# Nanobody variants against a Robinsoniella HPr domain-containing protein

The target is an HPr domain-containing protein from Robinsoniella: MVNYTIKLKSFEDIYEFVKKCNQLDCDADLICGRATVDAKSLLGVFSLDINRSLKLAINTNNPFLAERIMEPYIAA

The starting nanobody, numbered sequentially along its chain, is: EVQLVESGGGVVQPGGSLRLSCVASRIGYRLDLTAWYRQTPGNQRDWLAFIVVNGNTMYADSVKGRFTVSRDNAKNTVYLQMNSLRPEDTALYYCRDLLYDYWGQGTLVTVSS

Computed backbone of the complex, before any changes:
Amino acid sequence: MVNYTIKLKSFEDIYEFVKKCNQLDCDADLICGRATVDAKSLLGVFSLDINRSLKLAINTNNPFLAERIMEPYIAA
Amino acid sequence: EVQLVESGGGVVQPGGSLRLSCVASRIGYRLDLTAWYRQTPGNQRDWLAFIVVNGNTMYADSVKGRFTVSRDNAKNTVYLQMNSLRPEDTALYYCRDLLYDYWGQGTLVTVSS
Repeated sequence: MVNYTIKLKSFEDIYEFVKKCNQLDCDADLICGRATVDAKSLLGVFSLDINRSLKLAINTNNPFLAERIMEPYIAA
Repeated sequence: EVQLVESGGGVVQPGGSLRLSCVASRIGYRLDLTAWYRQTPGNQRDWLAFIVVNGNTMYADSVKGRFTVSRDNAKNTVYLQMNSLRPEDTALYYCRDLLYDYWGQGTLVTVSS
């Protein structure tokens, strides 16, 4: 299980982020405050308050691959 | 097969207003995640706004404050209210179902004095 703080800056970031999450072979959740959605669900992710800070939780056995896929969205 | 149908386009003077509508051709098809785009000749389609069935919305900076996306759940219809129109808003306007990547045929908006 790895956690990232992510920022989605634009409509295109949100759309591509969900597509990238669907490339993961494991469960991934996106968390905003008390809300948690499946990070692979386009409707779920678009339903969050995406202007806020988001936490991505990935249940992976390959954290290096997960980080490389998600790197564009990881906040500094 | 589902087809989206835009309507409400036309010719309007600068400063004017139009309301576009988007419906699905299939009765009962839900528009849960819908976006509006526009396109000028020779250019890519530009994203303008989206609306989620829960009411969540987002706007491109170029239209924020002038355009409002909304939905009527009873009619399963998505609208784009366009105010303070400018000649630069002249384009073919499309709605898109982001869940299944369906597009409409487009409705033409012309803003000219």

All structures, and all verdicts on whether binding rises, falls or holds, are computed rather than measured.

## CDR2 and CDR3

What does Asn56→Glu/Leu98→Arg do to the starting design, our first template? In the binder, Asn56 hydrogen-bonds to the backbone of target Phe46 and Leu48, while Leu98 rests against target Phe11. Predicted affinity is much lower, and the complex cannot be modelled reliably. Glutamate lacks asparagine's side-chain hydrogen-bond donor and arginine brings charge to a nonpolar contact, so either could be responsible.

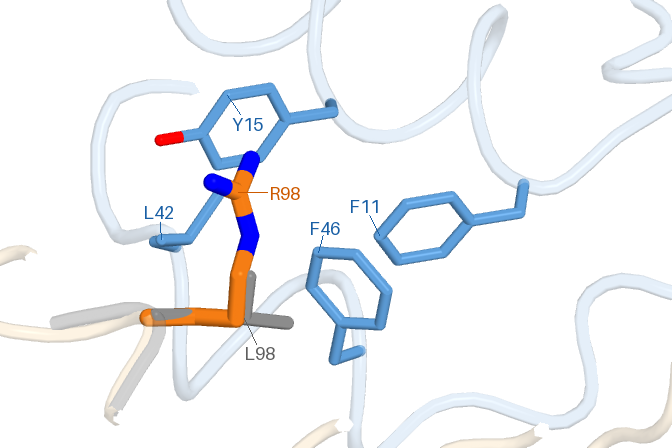
Leu98→Arg, with the variant overlaid on the earlier design's pose, near target Phe11, Tyr15, Leu42 and Phe46 (old side chain gray, new orange, target blue). Throughout, dashed lines are the polar contacts of just the one model drawn; the discussion ignores those that don't recur across predictions.

How about Phe50→Thr/Leu99→Pro? The binder's Phe50 meets target Phe11 and Phe46, and its Leu99 meets target Leu42 and Leu43. Predicted affinity is higher, so this variant becomes the template. Thr50 keeps both aromatic partners, Pro99 only grazes target Leu42, and binder Met58 gains contact with target Ile14 and Phe46. Removing the ring may let Met58 settle in, and proline may stiffen CDR3, but neither replacement can be credited alone.

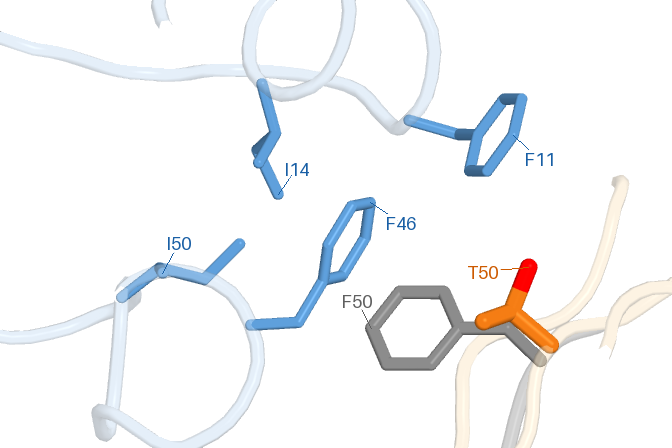
Phe50→Thr beside target Phe11, Ile14, Phe46 and Ile50.

## Around target Phe46

Where does Asp32→Leu/Met58→Tyr take us? Binder Asp32 lies against target Leu43, while Met58 now reaches target Ser10, Phe11, Ile14, Phe46 and Ile50. The variant has far lower predicted affinity. Leu32 keeps the Leu43 contact. Tyr58 hydrogen-bonds to the target's Phe46 backbone but loses its Ser10 and Phe11, and binder Thr50 parts from Phe46. A rigid ring may fit worse than flexible methionine, though Leu32 could contribute.

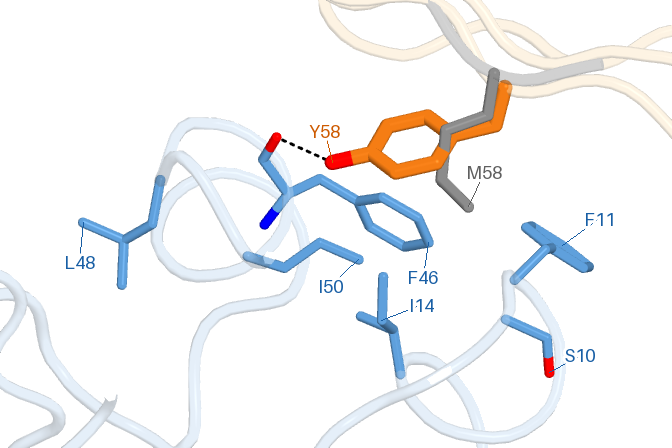
Met58→Tyr among target Ser10, Phe11, Ile14, Phe46, Leu48 and Ile50.

What follows from Val52→Leu/Pro99→Ile? The binder's Val52 touches target Phe46 and Ser47, and Pro99 just brushes target Leu42. Computed affinity falls sharply, and no dependable binding arrangement emerges. Both replacements are nonpolar, so shape is the likelier issue: leucine may crowd position 52, or CDR3 may miss proline's constraint.

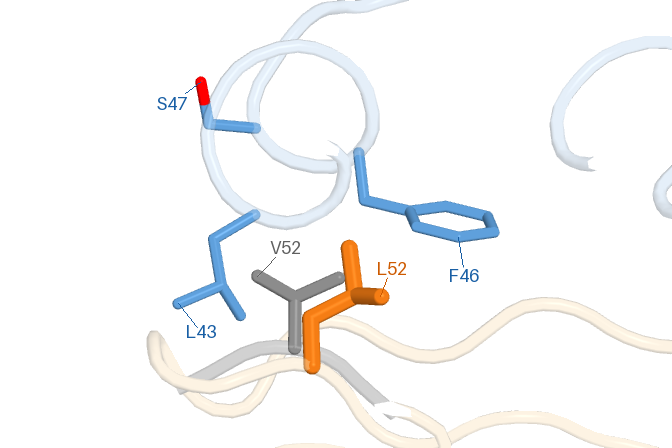
Val52→Leu near target Leu43, Phe46 and Ser47.

And Leu33→Met/Met58→Phe? Leu33, in CDR1, sits against target Leu42, Leu43 and Phe46, and Met58 covers the patch that includes target Phe11 and Ile14. Predicted affinity is again much lower, with the binder's placement uncertain. A ring at 58 features in this loss as it does with tyrosine, but each time it has a companion replacement, so the cause stays open.

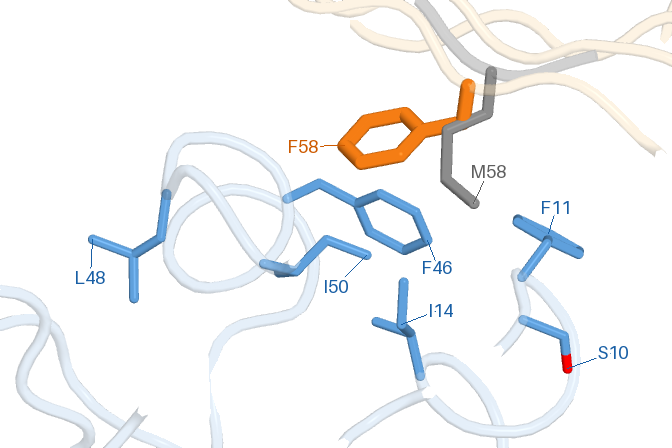
Met58→Phe among target Ser10, Phe11, Ile14, Phe46, Leu48 and Ile50.

## CDR3 beside target Leu42 and Tyr15

What happens with Pro99→Trp alone, given that the binder's proline makes only glancing contact with target Leu42? Modelled affinity drops steeply, and the docking becomes unreliable. Tryptophan may be too bulky, or proline may matter for the loop's shape. A residue that hardly meets the target is not necessarily free to change.

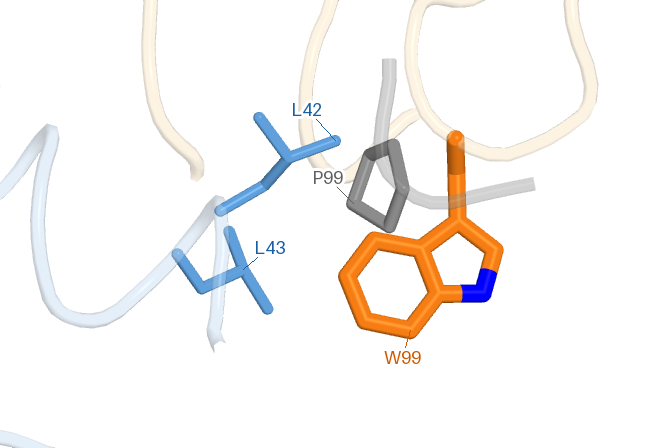
Pro99→Trp near target Leu42 and Leu43.

What about Arg96→Leu, where the binder's arginine hydrogen-bonds to target Tyr15? Predicted affinity is far lower. Leu96 makes no lasting contact with the target. It is shorter and has no side-chain donor, so the lost bond is a likely explanation.

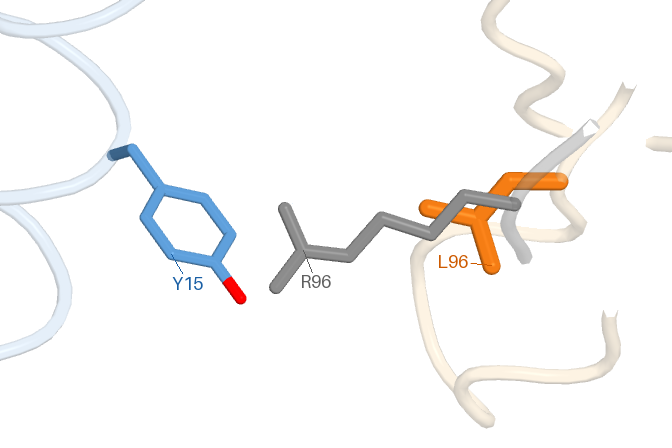
Arg96→Leu near target Tyr15.

How does Arg96→Ser/Asp101→Leu compare? Here the binder's partner for target Tyr15 changes along with Asp101, which has no consistent target contact. The result is a much lower predicted affinity. Ser96 does not engage the target, and Leu101 only skims Tyr15. Serine can hydrogen-bond but probably lacks the reach, and the effect of Leu101 cannot be separated out.

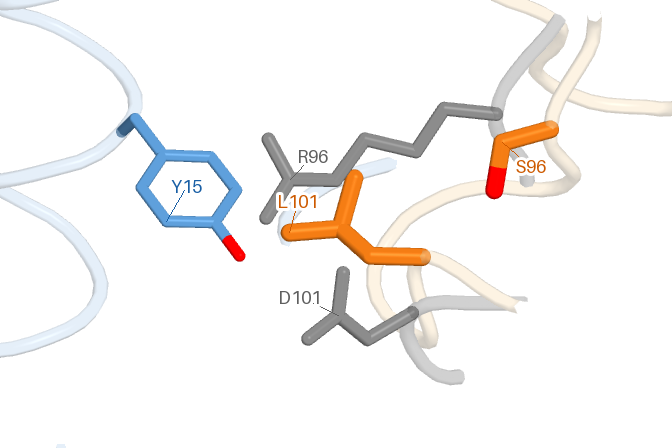
Arg96→Ser/Asp101→Leu near target Tyr15.

## The CDR loops on the target's helices

What would you expect of Leu33→Gly, at the binder position that touches target Leu42, Leu43 and Phe46? Affinity is predicted to be far lower, and the model finds no convincing complex. Glycine removes the side chain altogether, which probably leaves a gap over this nonpolar patch and may loosen CDR1.

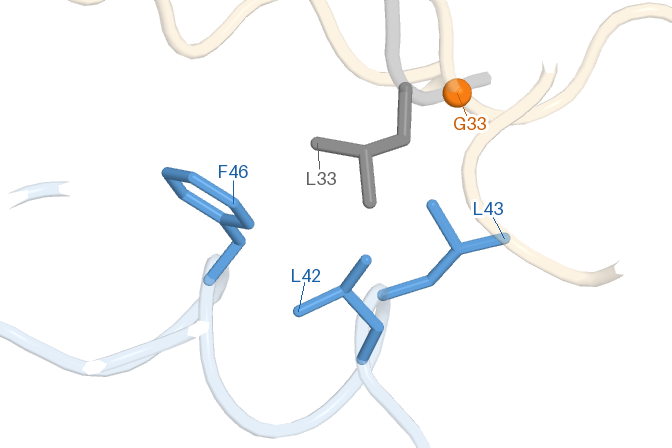
Leu33→Gly near target Leu42, Leu43 and Phe46.

How does the template respond to Asp32→Tyr/Leu98→Arg? Its Asp32 adjoins target Leu43, and its Leu98 adjoins target Phe11. Predicted affinity falls a long way, leaving the binding geometry unresolved. Arg98 has now appeared in two large losses, which suggests that charge is unwelcome there, although the bulk of Tyr32 could also matter.

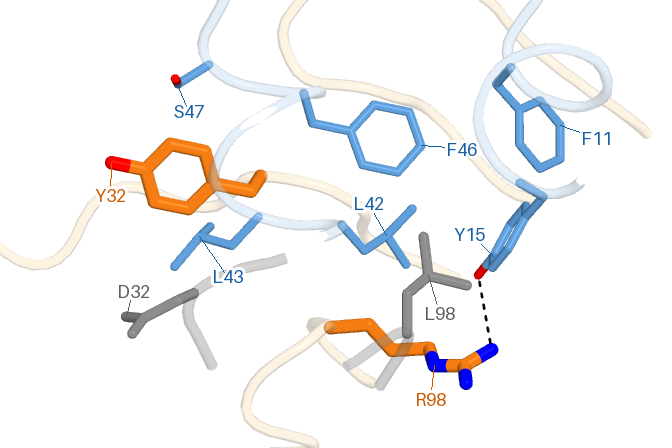
Asp32→Tyr/Leu98→Arg near target Phe11, Tyr15, Leu42, Leu43, Phe46 and Ser47.

What comes of Val52→Gly/Arg96→Asn? Binder Val52 supplies contact with target Phe46 and Ser47, and Arg96 supplies the bond to target Tyr15. Computed affinity is much lower, with no trustworthy structure to inspect. Glycine gives up valine's nonpolar surface, and asparagine may be too short to stand in for arginine. Either might suffice.

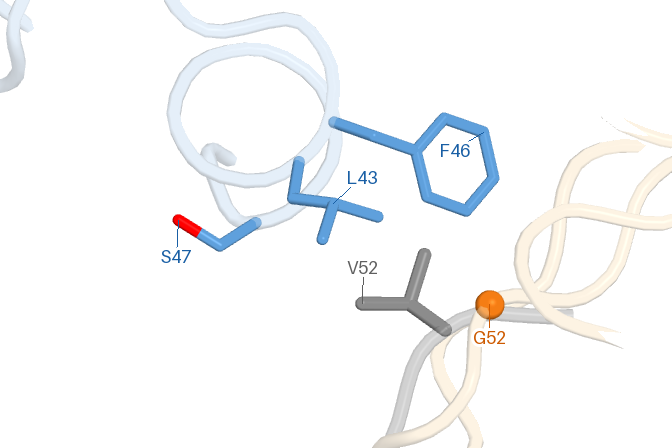
Val52→Gly near target Leu43, Phe46 and Ser47.

And if CDR3 takes Arg96→Trp/Leu98→Asn, changing the residues that meet target Tyr15 and Phe11, respectively? This variant's predicted affinity is far lower, and its position on the target is unclear. Tryptophan is large but may be unable to mimic arginine's hydrogen bond, while asparagine offers a polar amide where leucine offered hydrocarbon. Their shares in the loss are unknown.

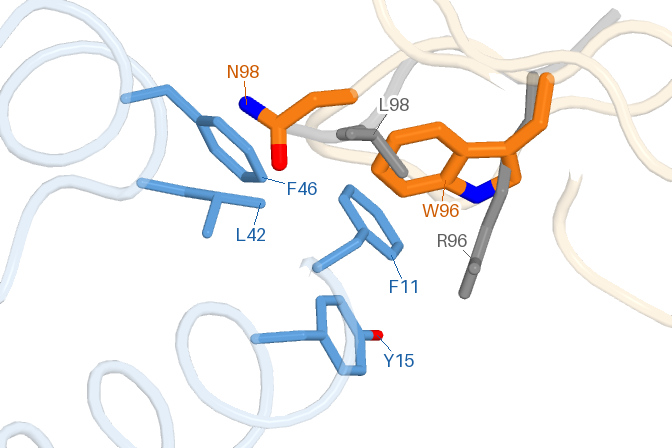
Arg96→Trp/Leu98→Asn near target Phe11, Tyr15, Leu42 and Phe46.

## Facing the target's aromatic side chains

What does Thr50→Met do, where the binder's threonine touches target Phe11 and Phe46? Predicted affinity is higher, and the variant is the new template. Met50 has the same partners, so their identity does not explain the gain. A longer, flexible, nonpolar side chain plausibly fits against the rings more closely than threonine, without the rigid bulk of the original phenylalanine.

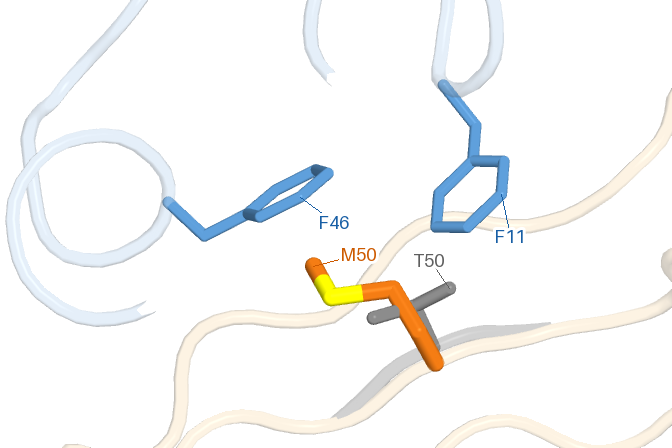
Thr50→Met beside target Phe11 and Phe46.

How does Met58→Lys fare, at the binder position spanning target Ser10, Phe11, Ile14, Phe46 and Ile50? It gives a much lower predicted affinity. Lys58 hydrogen-bonds to the backbone of target Lys9 but keeps only Ile14 of its former partners, and binder Asn56 loses its bond to target Leu48. The charged tip probably pulls away from the nonpolar patch. As with Tyr58, a new hydrogen bond does not appear to repay the lost contacts.

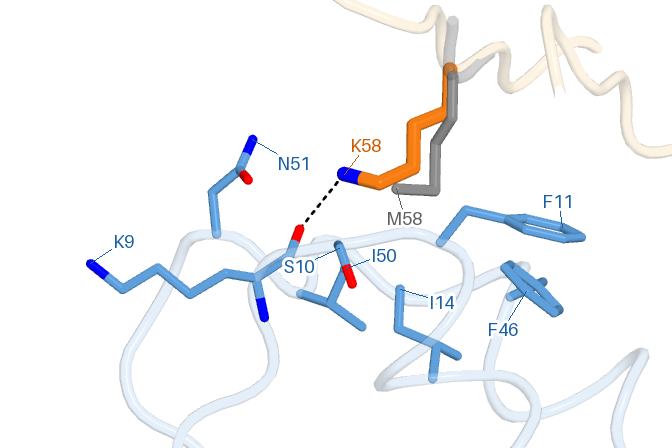
Met58→Lys among target Lys9, Ser10, Phe11, Ile14, Phe46, Ile50 and Asn51.

What of Leu33→Phe, where the binder's leucine nestles against target Leu42, Leu43 and Phe46? Expected affinity is far lower. Phe33 touches the same residues, so the contacts alone give no explanation. Taken with the glycine result, and less firmly the paired methionine result, this suggests a site that needs leucine's size and shape.

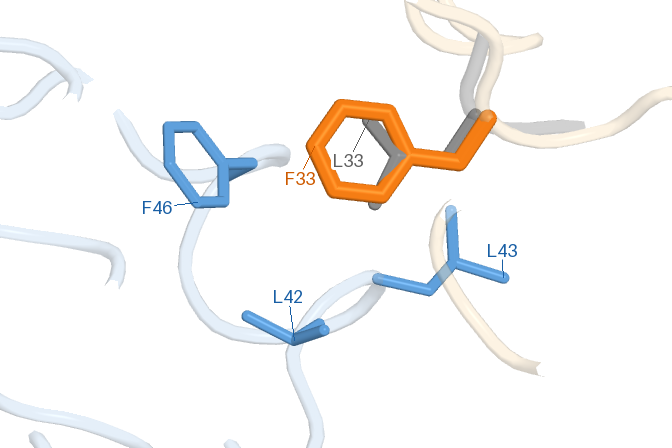
Leu33→Phe beside target Leu42, Leu43 and Phe46.

What is the effect of Leu98→Trp, at the CDR3 residue that leans on target Phe11? Predicted affinity is lower, though the drop is less severe than in the other losses. Trp98 leaves Phe11 for target Tyr15 and Leu42. Its largely nonpolar ring may be better tolerated than arginine or asparagine, both tried only in pairs, yet too big to take leucine's place.

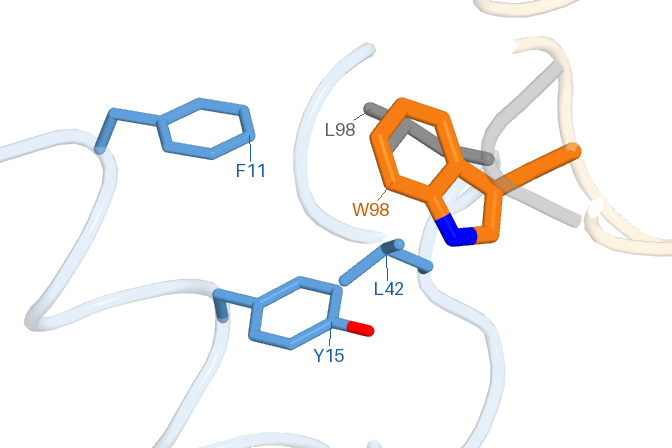
Leu98→Trp near target Phe11, Tyr15 and Leu42.

## The interface as a whole

The best design carries Phe50→Met/Leu99→Pro relative to the start. Its predicted affinity is much higher than the starting nanobody's, and its interface is modelled with moderate confidence.

Its sequence is: EVQLVESGGGVVQPGGSLRLSCVASRIGYRLDLTAWYRQTPGNQRDWLAMIVVNGNTMYADSVKGRFTVSRDNAKNTVYLQMNSLRPEDTALYYCRDLPYDYWGQGTLVTVSS

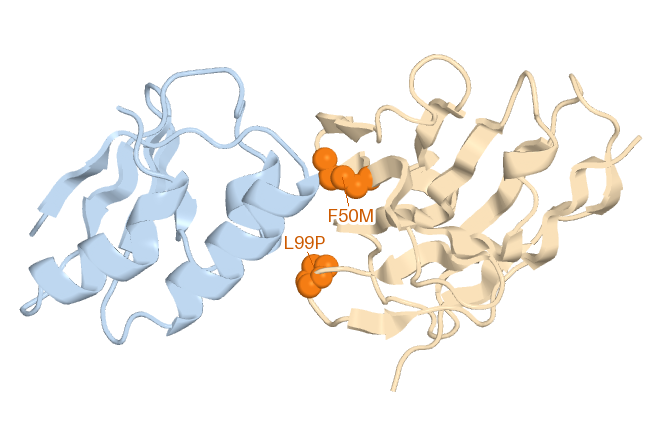
The final complex, with the target pale blue, the binder pale orange and the side chains that differ from the start as orange spheres.

The predictions favor covering the target's nonpolar surface, centered on Phe11 and Phe46, with medium-sized aliphatic side chains. That means binder Leu33 against target Leu42, Leu43 and Phe46, Met50 against both phenylalanines, Met58 across the patch around target Ile14, and Leu98 on target Phe11, which framework Trp47 also touches. Binder Val52 and Asp32 are reasonable to keep, though they are changed only in pairs.

Among polar contacts, the predictions favor the long donor Arg96 for target Tyr15. The best design also retains binder Asn54, bonded to the target backbone at Ser47, and Asn56, bonded to it at Phe46, Ser47 and Leu48, although neither is tested alone. Pro99 is worth keeping despite making no appreciable target contact, perhaps for loop shape.

The predictions disfavor glycine or phenylalanine at binder position 33, lysine at 58, tryptophan at 98 or 99, and giving up Arg96. Paired replacements also cast doubt on rings at 58 and on polar or charged residues at 98. Above all, they argue against trading well-fitted nonpolar contact for extra bulk or an isolated hydrogen bond.